The target is a DUF5082 domain-containing protein: MTEKELLLRHSALIVKDLFKSLNTVVNKYYKFSDTSYKSEVGTSQYWKSVAGMEQMQLEIEQLLEQLKAMDEITNWNSKLHQDRYKFVEKYSEILTRYEEWEQW

The starting design is a 78-residue minibinder: NKSDDDDDDDAIALLKLLLPILPPVKEGIRKGDPIAKEDLEVIESIVQKFANNKPSPEAFFIIAGLMFKIDKIQSKIN

A model of the two together, with the target as the first chain:
């Protein structure tokens, strides 16, 4: 039995777990974002919250890459592809807001 | 350096995909499902391959966690 056969057999569970992780990380991102907005710039709390947002963004990107790999493994299953695209659209605002800060 | 970083990221991504598989595999083994037993053997083989290939500290941490969970599953069914 191969690695691909293993992943295919459990693909529904893997994908479910990845989307659950995505939702968790997105919630943490919003918590950090809210804390940073309420914090005075230059304080320890402010900088820790901004760093947390950056870490959550990296984790979201990693999870999306894993979902892309599962999309390839499942031969581009149309529902997984649609759900992945929907998550990318939904979270583009997070990335846009963060990039706005970086551009300045 | 860049090639090493790319190989490590690929390994970490694959190893993380194995984590959600272990609970249903454990349950299948408890129920006597021979497919679940084969799945555990494949998972152990994959993890051992990466363990033997000089893993980064991040990969090593994930590998150690996976091997611990695999060992617990194997020891409890014996």
């Amino acid at each position: 039995m191969t690695e691909k056969e293993l992943l295919l057999r459990h693909s529904a569970l893997i994908v479910k777990d990845l989307f659950k992780s995505l939702n968790t990380v997105v919630n943490k991102y919003y918590k950090f974002s809210d804390t940073s907005y309420k914090s005075e710039v230059g304080t320890s709390q402010y900088w820790k919250s901004v760093a947390g947002m950056e870490q959550m963004q990296l984790e979201i990107e990693q999870l999306l890459e894993q979902l892309k790999a599962m999309d390839e493994i499942t031969n581009w299953n149309s529902k997984l592809h649609q759900d992945r695209y929907k998550f990318v659209e939904k979270y583009s605002e997070i990335l846009t807001r963060y990039e706005e800060w970086e551009q300045w | 350096n860049k090639s090493d970083d790319d190989d490590d990221d690929d390994a970490i991504a694959l190893l993380k995909l194995l984590l959600p598989i272990l609970p249903p595999v454990k349950e299948g083994i408890r129920k006597g499902d021979p497919i679940a037993k084969e799945d555990l053997e494949v998972i152990e083989s994959i993890v051992q391959k990466f363990a033997n290939n000089k893993p980064s500290p991040e990969a090593f941490f994930i590998i150690a966690g996976l091997m611990f969970k695999i060992d617990k599953i194997q020891s409890k069914i014996n």

The site is mostly helical, with leucines and an isoleucine set among charged and polar side chains. The binder's first helix lays Leu17, Pro20 and Ile21 across a patch that includes the target's Ile14, Gln66 and Met70. Its second helix sits by the target's N-terminal end, around Leu6, Arg9 and His10. Every structure here is a model, and every binding effect is computed from such models rather than measured. The starting design is our first running best.

Would a mutant with Ile35 to Tyr and Ile43 to Arg outcompete the running best? No, it is predicted to lose by a wide margin. The binder's Ile35 rests against the target's Arg9, and its Ile43 against Leu6. The mutant has no reliable pose, so its contacts are unknown. A charged arginine is plausibly a poor partner for leucine, but we cannot separate the two substitutions.

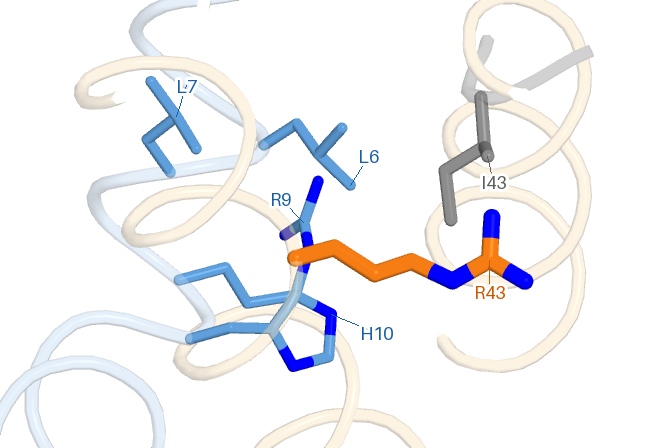
Ile43 to Arg, overlaid on the earlier pose by the target's Leu6, Leu7, Arg9 and His10, with the old side chain gray, the new one orange and target residues blue. Each close-up shows one of several predicted models, with close polar atoms joined by dashes; the text counts only contacts that most of the models share.

Would swapping in Ala13 to Thr improve our hit? No, the prediction is a large setback. The backbone of the binder's Ala13 hydrogen-bonds to the target's Gln66, and with threonine the complex cannot be modelled with confidence. Threonine keeps that backbone, so its extra bulk or weaker taste for helices may be responsible.

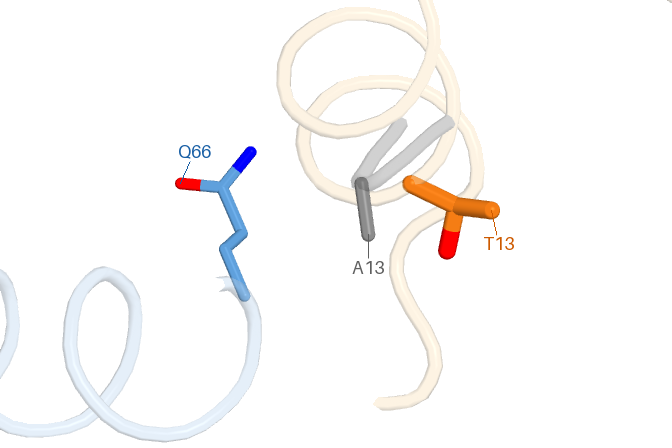
Ala13 to Thr, overlaid on the earlier pose by the target's Gln66.

Does a mutant with Leu14 to Arg and Ile21 to Trp retain less affinity? Yes, far less is predicted. The binder's Leu14 leans on the target's Glu3, while Ile21 nestles among Leu6, His10 and Ile14. No trustworthy pose emerges. Tryptophan may be too large for that nook, though the arginine could equally be to blame.

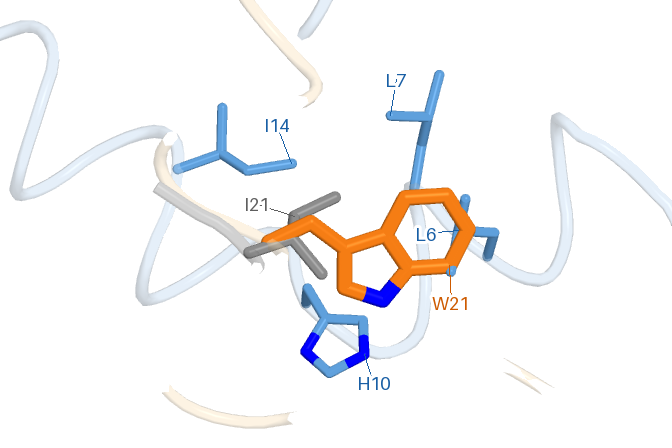
Ile21 to Trp, overlaid on the earlier pose by the target's Leu6, Leu7, His10 and Ile14.

Is Asp39 to Glu an upgrade for binding? No, it is modelled as a steep downgrade. The binder's Asp39 touches the target's Leu6, forms a salt bridge with Arg9 and hydrogen-bonds to His10. Glutamate offers the same charge on a longer arm, yet this mutant's placement is uncertain, and the contacts do not say why.

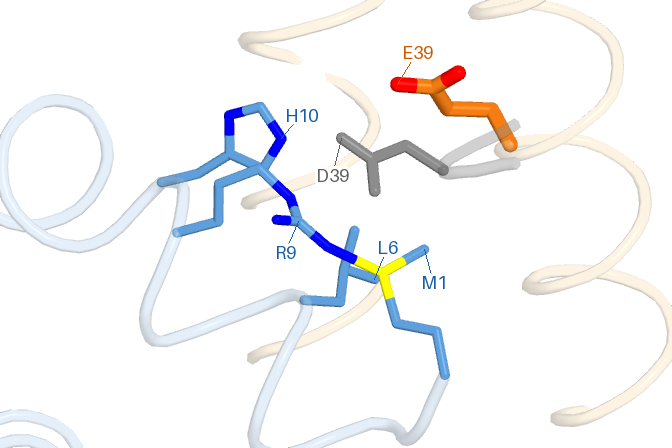
Asp39 to Glu, overlaid on the earlier pose by the target's Met1, Leu6, Arg9 and His10.

Would Lys16 to Tyr together with Asp39 to Thr outcompete the running best? No, the pair is expected to lose badly. The binder's Lys16 only grazes the target's Gln62 and Gln66, while Asp39 pairs with Arg9. Threonine cannot make that salt bridge, a plausible cost, but with no dependable pose and a second substitution present, the cause stays open.

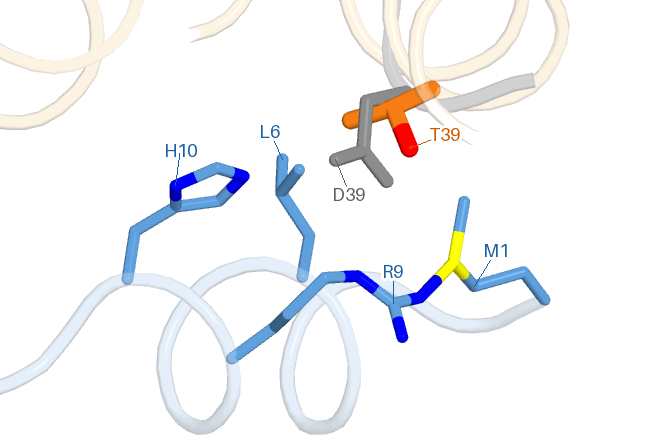
Asp39 to Thr, overlaid on the earlier pose by the target's Met1, Leu6, Arg9 and His10.

Would trading Leu14 for Gln improve our hit? No, it is a predicted setback. The binder's leucine lies against the target's Glu3, and although glutamine could in principle hydrogen-bond there, the model finds no convincing arrangement. Together with the arginine mutant, this suggests that the position prefers a nonpolar side chain.

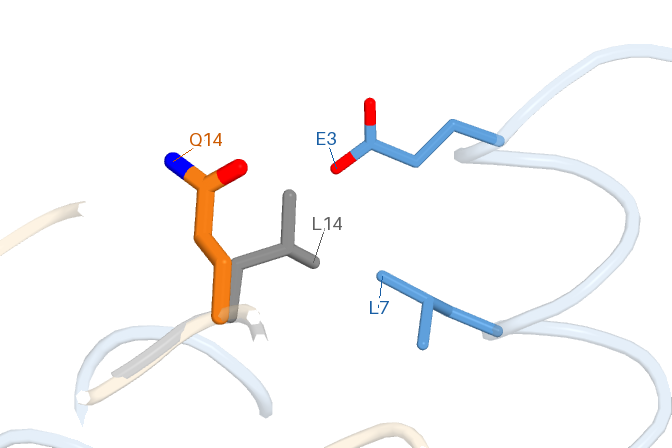
Leu14 to Gln, overlaid on the earlier pose by the target's Glu3 and Leu7.

Does the Ile46 to Val mutant retain less affinity? Yes, much less, by prediction. The binder's Ile46 reaches the target's Glu3, and the valine version has no well-defined pose. Valine is just one carbon smaller, so lost reach or looser packing within the binder may matter, but the contact hardly explains so large an effect.

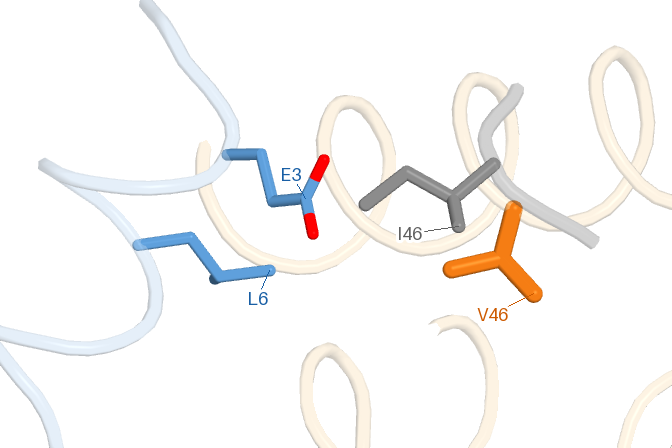
Ile46 to Val, overlaid on the earlier pose by the target's Glu3 and Leu6.

Is Asp39 to Leu an upgrade? No, it is a large computed downgrade, again without a credible pose. Leucine might suit the target's Leu6, but it can neither pair with Arg9 nor hydrogen-bond to His10 as the binder's aspartate does. Those polar contacts probably matter, although the glutamate mutant shows that charge alone is no guarantee.

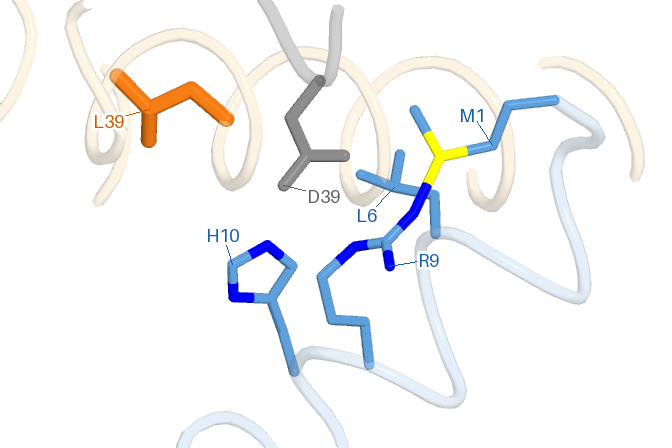
Asp39 to Leu, overlaid on the earlier pose by the target's Met1, Leu6, Arg9 and His10.

Would Lys16 to Asn outcompete the running best? Yes, it is predicted to win. Like the lysine, the binder's new asparagine merely brushes the target's Gln62 and Gln66. Elsewhere, Ala13 loses its backbone hydrogen bond to Gln66, and the binder's Leu17 loses touch with the target's Leu18. A neutral amide is a reasonable neighbour for glutamines, but these contacts do not explain the gain. Asn16 joins the running best.

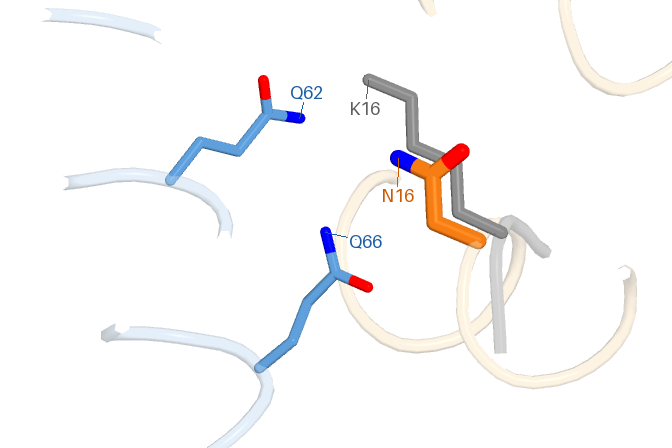
Lys16 to Asn, beside the target's Gln62 and Gln66.

Would swapping in Asn16 to Ser improve our hit? No, the model predicts a major setback. The light contact between the binder's Asn16 and the target's glutamines gives way to an unresolved pose. Simply removing lysine's length and charge is apparently not enough, and asparagine's particular reach or amide group may count.

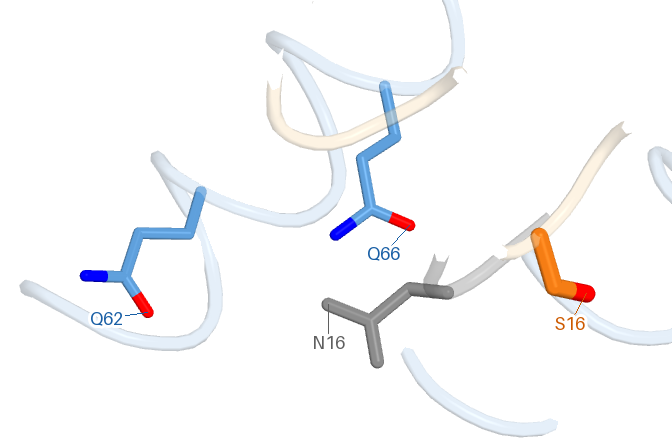
Asn16 to Ser, beside the target's Gln62 and Gln66.

Does the Val42 to Phe mutant retain less affinity? Yes, it is expected to retain far less. The binder's Val42 fits against the target's Met1 and Leu6, whereas the mutant cannot be placed reliably. Both side chains are hydrophobic, so the likelier problem is a ring too large for the space.

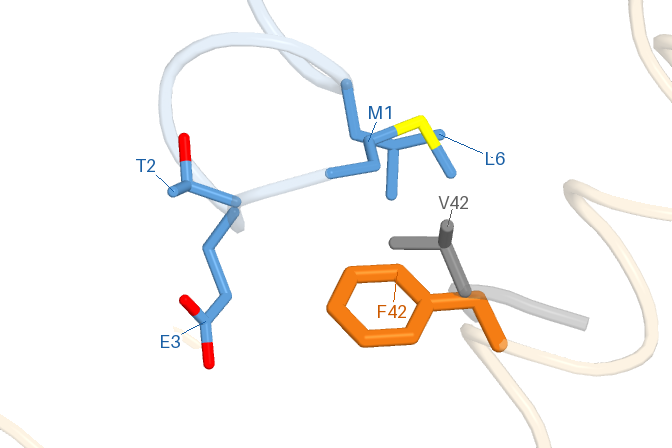
Val42 to Phe, near the target's Met1, Thr2, Glu3 and Leu6.

Is Ala13 to Glu with Ile35 to Val an upgrade? No, it is a predicted downgrade. The binder's Ala13 sits against the target's Gln66, while its replacement brings a negative charge close to Glu65. Val35 keeps the isoleucine's contact with the target's Arg9, and the binder's Leu14 gains one with Leu7. Repulsion is the natural suspect, though neither substitution is tested alone.

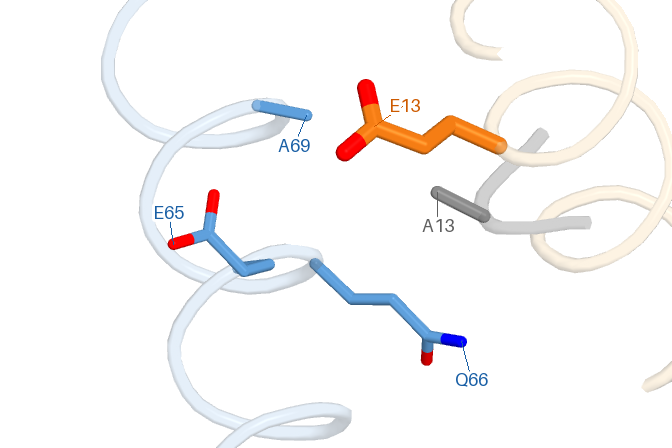
Ala13 to Glu, near the target's Glu65, Gln66 and Ala69.

Would Asp39 to Glu outcompete the running best, now that it carries Asn16? Yes, this time the prediction favors it. Glutamate keeps aspartate's contacts with the target's Leu6, Arg9 and His10, and adds packing against Met1 and His10. The binder's Glu38 also gains a hydrogen bond to the backbone of Met1. The longer arm seems useful here, but the same substitution fared very poorly alongside Lys16, so its value depends on the background in a way the contacts leave unexplained. Glu39 is carried forward.

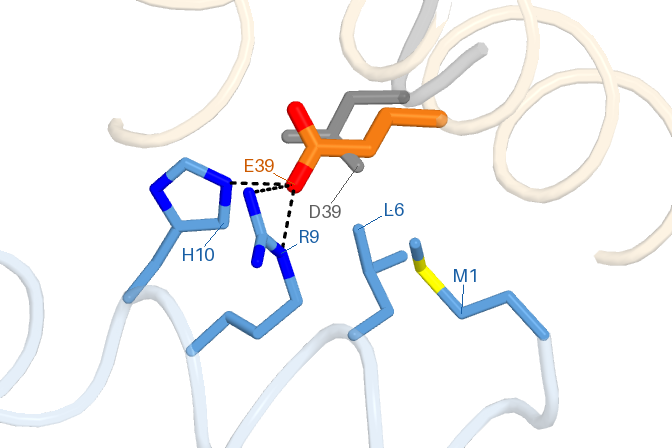
Asp39 to Glu, among the target's Met1, Leu6, Arg9 and His10.

Would exchanging Ile21 for Glu improve our hit? No, it is a severe setback in the model, with no settled pose. The binder's Ile21 is enclosed by the target's Leu6, His10 and Ile14. Glutamate there would probably bury a charge in largely nonpolar surroundings. With the tryptophan mutant in mind, a medium-sized aliphatic side chain looks the best fit.

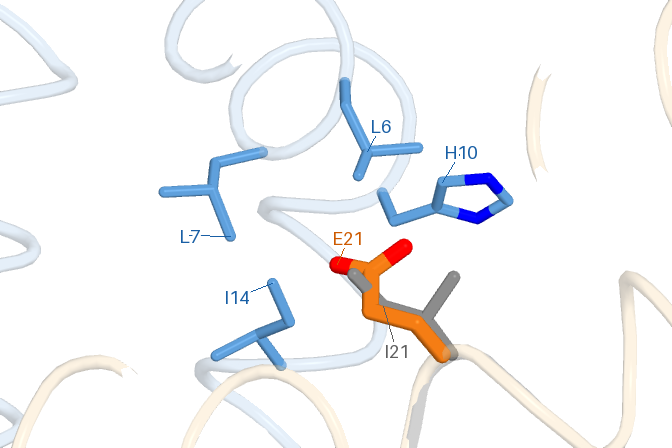
Ile21 to Glu, overlaid on the earlier pose by the target's Leu6, Leu7, His10 and Ile14.

Does a mutant with Leu17 to Ile and Pro20 to Arg retain less affinity? No, it is predicted to hold more. The binder's Ile17 keeps leucine's contacts with the target's Gln66 and Met70 and adds Ile14. Pro20 lies against the target's Ile14 and Asp17, whereas Arg20 lies along Asp17 and Leu18, forms a salt bridge with Asp17, and hydrogen-bonds to Ser21 and Gln66. The binder's Leu14 also picks up the target's Leu7. Arginine's long stem and polar tip seem well matched to this mixed surface, but we cannot divide the credit. Both substitutions enter the running best.

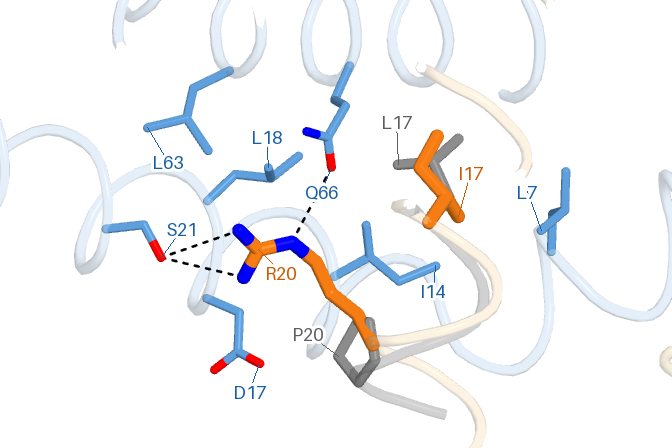
Leu17 to Ile and Pro20 to Arg, near the target's Ile14, Asp17, Leu18, Ser21 and Gln66.

Is Arg20 to Ile with Glu39 to Asp an upgrade? No, it is computed to be a heavy downgrade. The binder's Ile20 touches the target's Ile14, Asp17 and Leu18, but arginine's salt bridge and hydrogen bonds are gone. Asp39 keeps its polar links to Arg9 and His10 while giving up packing on Met1 and His10. The binder's Glu38 loses its bond to Met1 and Pro24 leaves His10, although Ile35 regains the target's Arg9. Either substitution, or both, could account for the drop.

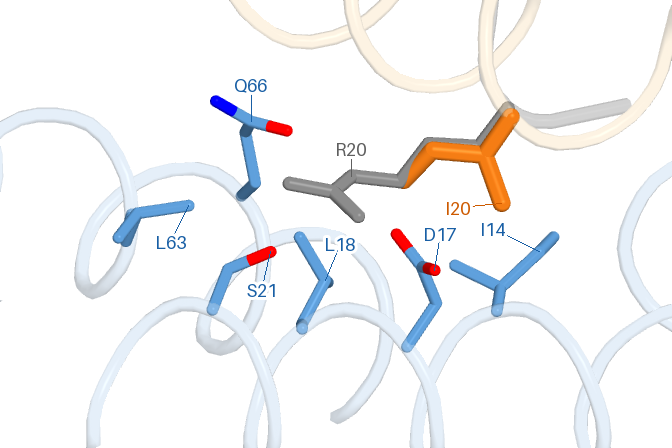
Arg20 to Ile, near the target's Ile14, Asp17, Leu18, Ser21 and Gln66.

Would Asp9 to Arg outcompete the running best? Yes, it is expected to come out ahead. The binder's Asp9, part of a run of aspartates, has no lasting contact with the target. Arginine forms a salt bridge with the target's Glu65, and the binder's Asn16 gains a hydrogen bond to Gln62. These gains apparently outweigh bringing a positive charge near the target's Arg97. The substitution is kept.

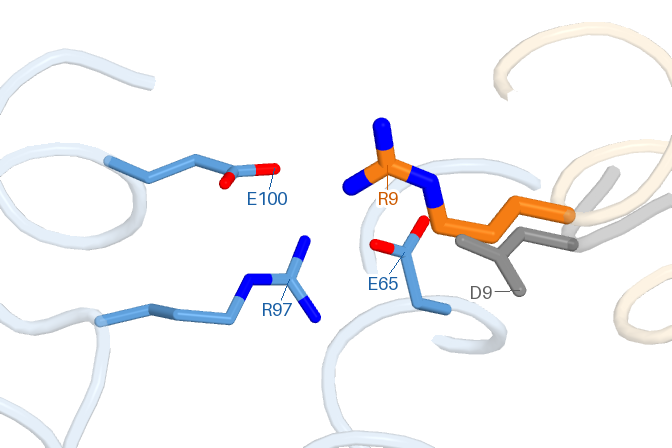
Asp9 to Arg, near the target's Glu65, Arg97 and Glu100.

That mutant is the best overall, with a confidently modelled interface and far better predicted binding than the start. It carries Asp9 to Arg, Lys16 to Asn, Leu17 to Ile, Pro20 to Arg and Asp39 to Glu.

Its sequence is: NKSDDDDDRDAIALLNILLRILPPVKEGIRKGDPIAKEELEVIESIVQKFANNKPSPEAFFIIAGLMFKIDKIQSKIN

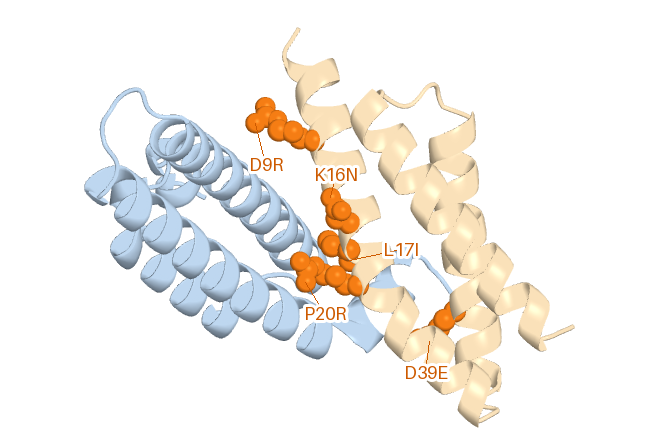
The whole final complex, with the target pale blue, the binder pale orange and side chains that differ from the start as orange spheres.

So what does this target want? The predictions favor a centre of aliphatic side chains: binder Leu14 against the target's Leu7, Ile17 against Ile14 and Met70, and Ile21, Val42 and Ile43 around Leu6, with Ile46 reaching Glu3.

Around that centre they favor complementary polar groups. Binder Glu39, in a design carrying Asn16, engages the target's Arg9 and His10, while Asn16 itself meets Gln62. Binder Arg9 pairs with Glu65. Arg20, which arrives together with Ile17, ends up hydrogen-bonded to the target's Ser21, Gln66 and the backbone of Asp17.

The predictions argue against polar or charged side chains at binder positions 14 and 21, a bulky ring at 42, shorter side chains than Asn16 and Ile46, and losing the acid at 39. Position 13 seems best left as alanine, with no acid brought toward the target's Glu65. Many of these warnings rest on mutants with uncertain poses, and Glu39 shows that a predicted outcome can reverse when another position changes.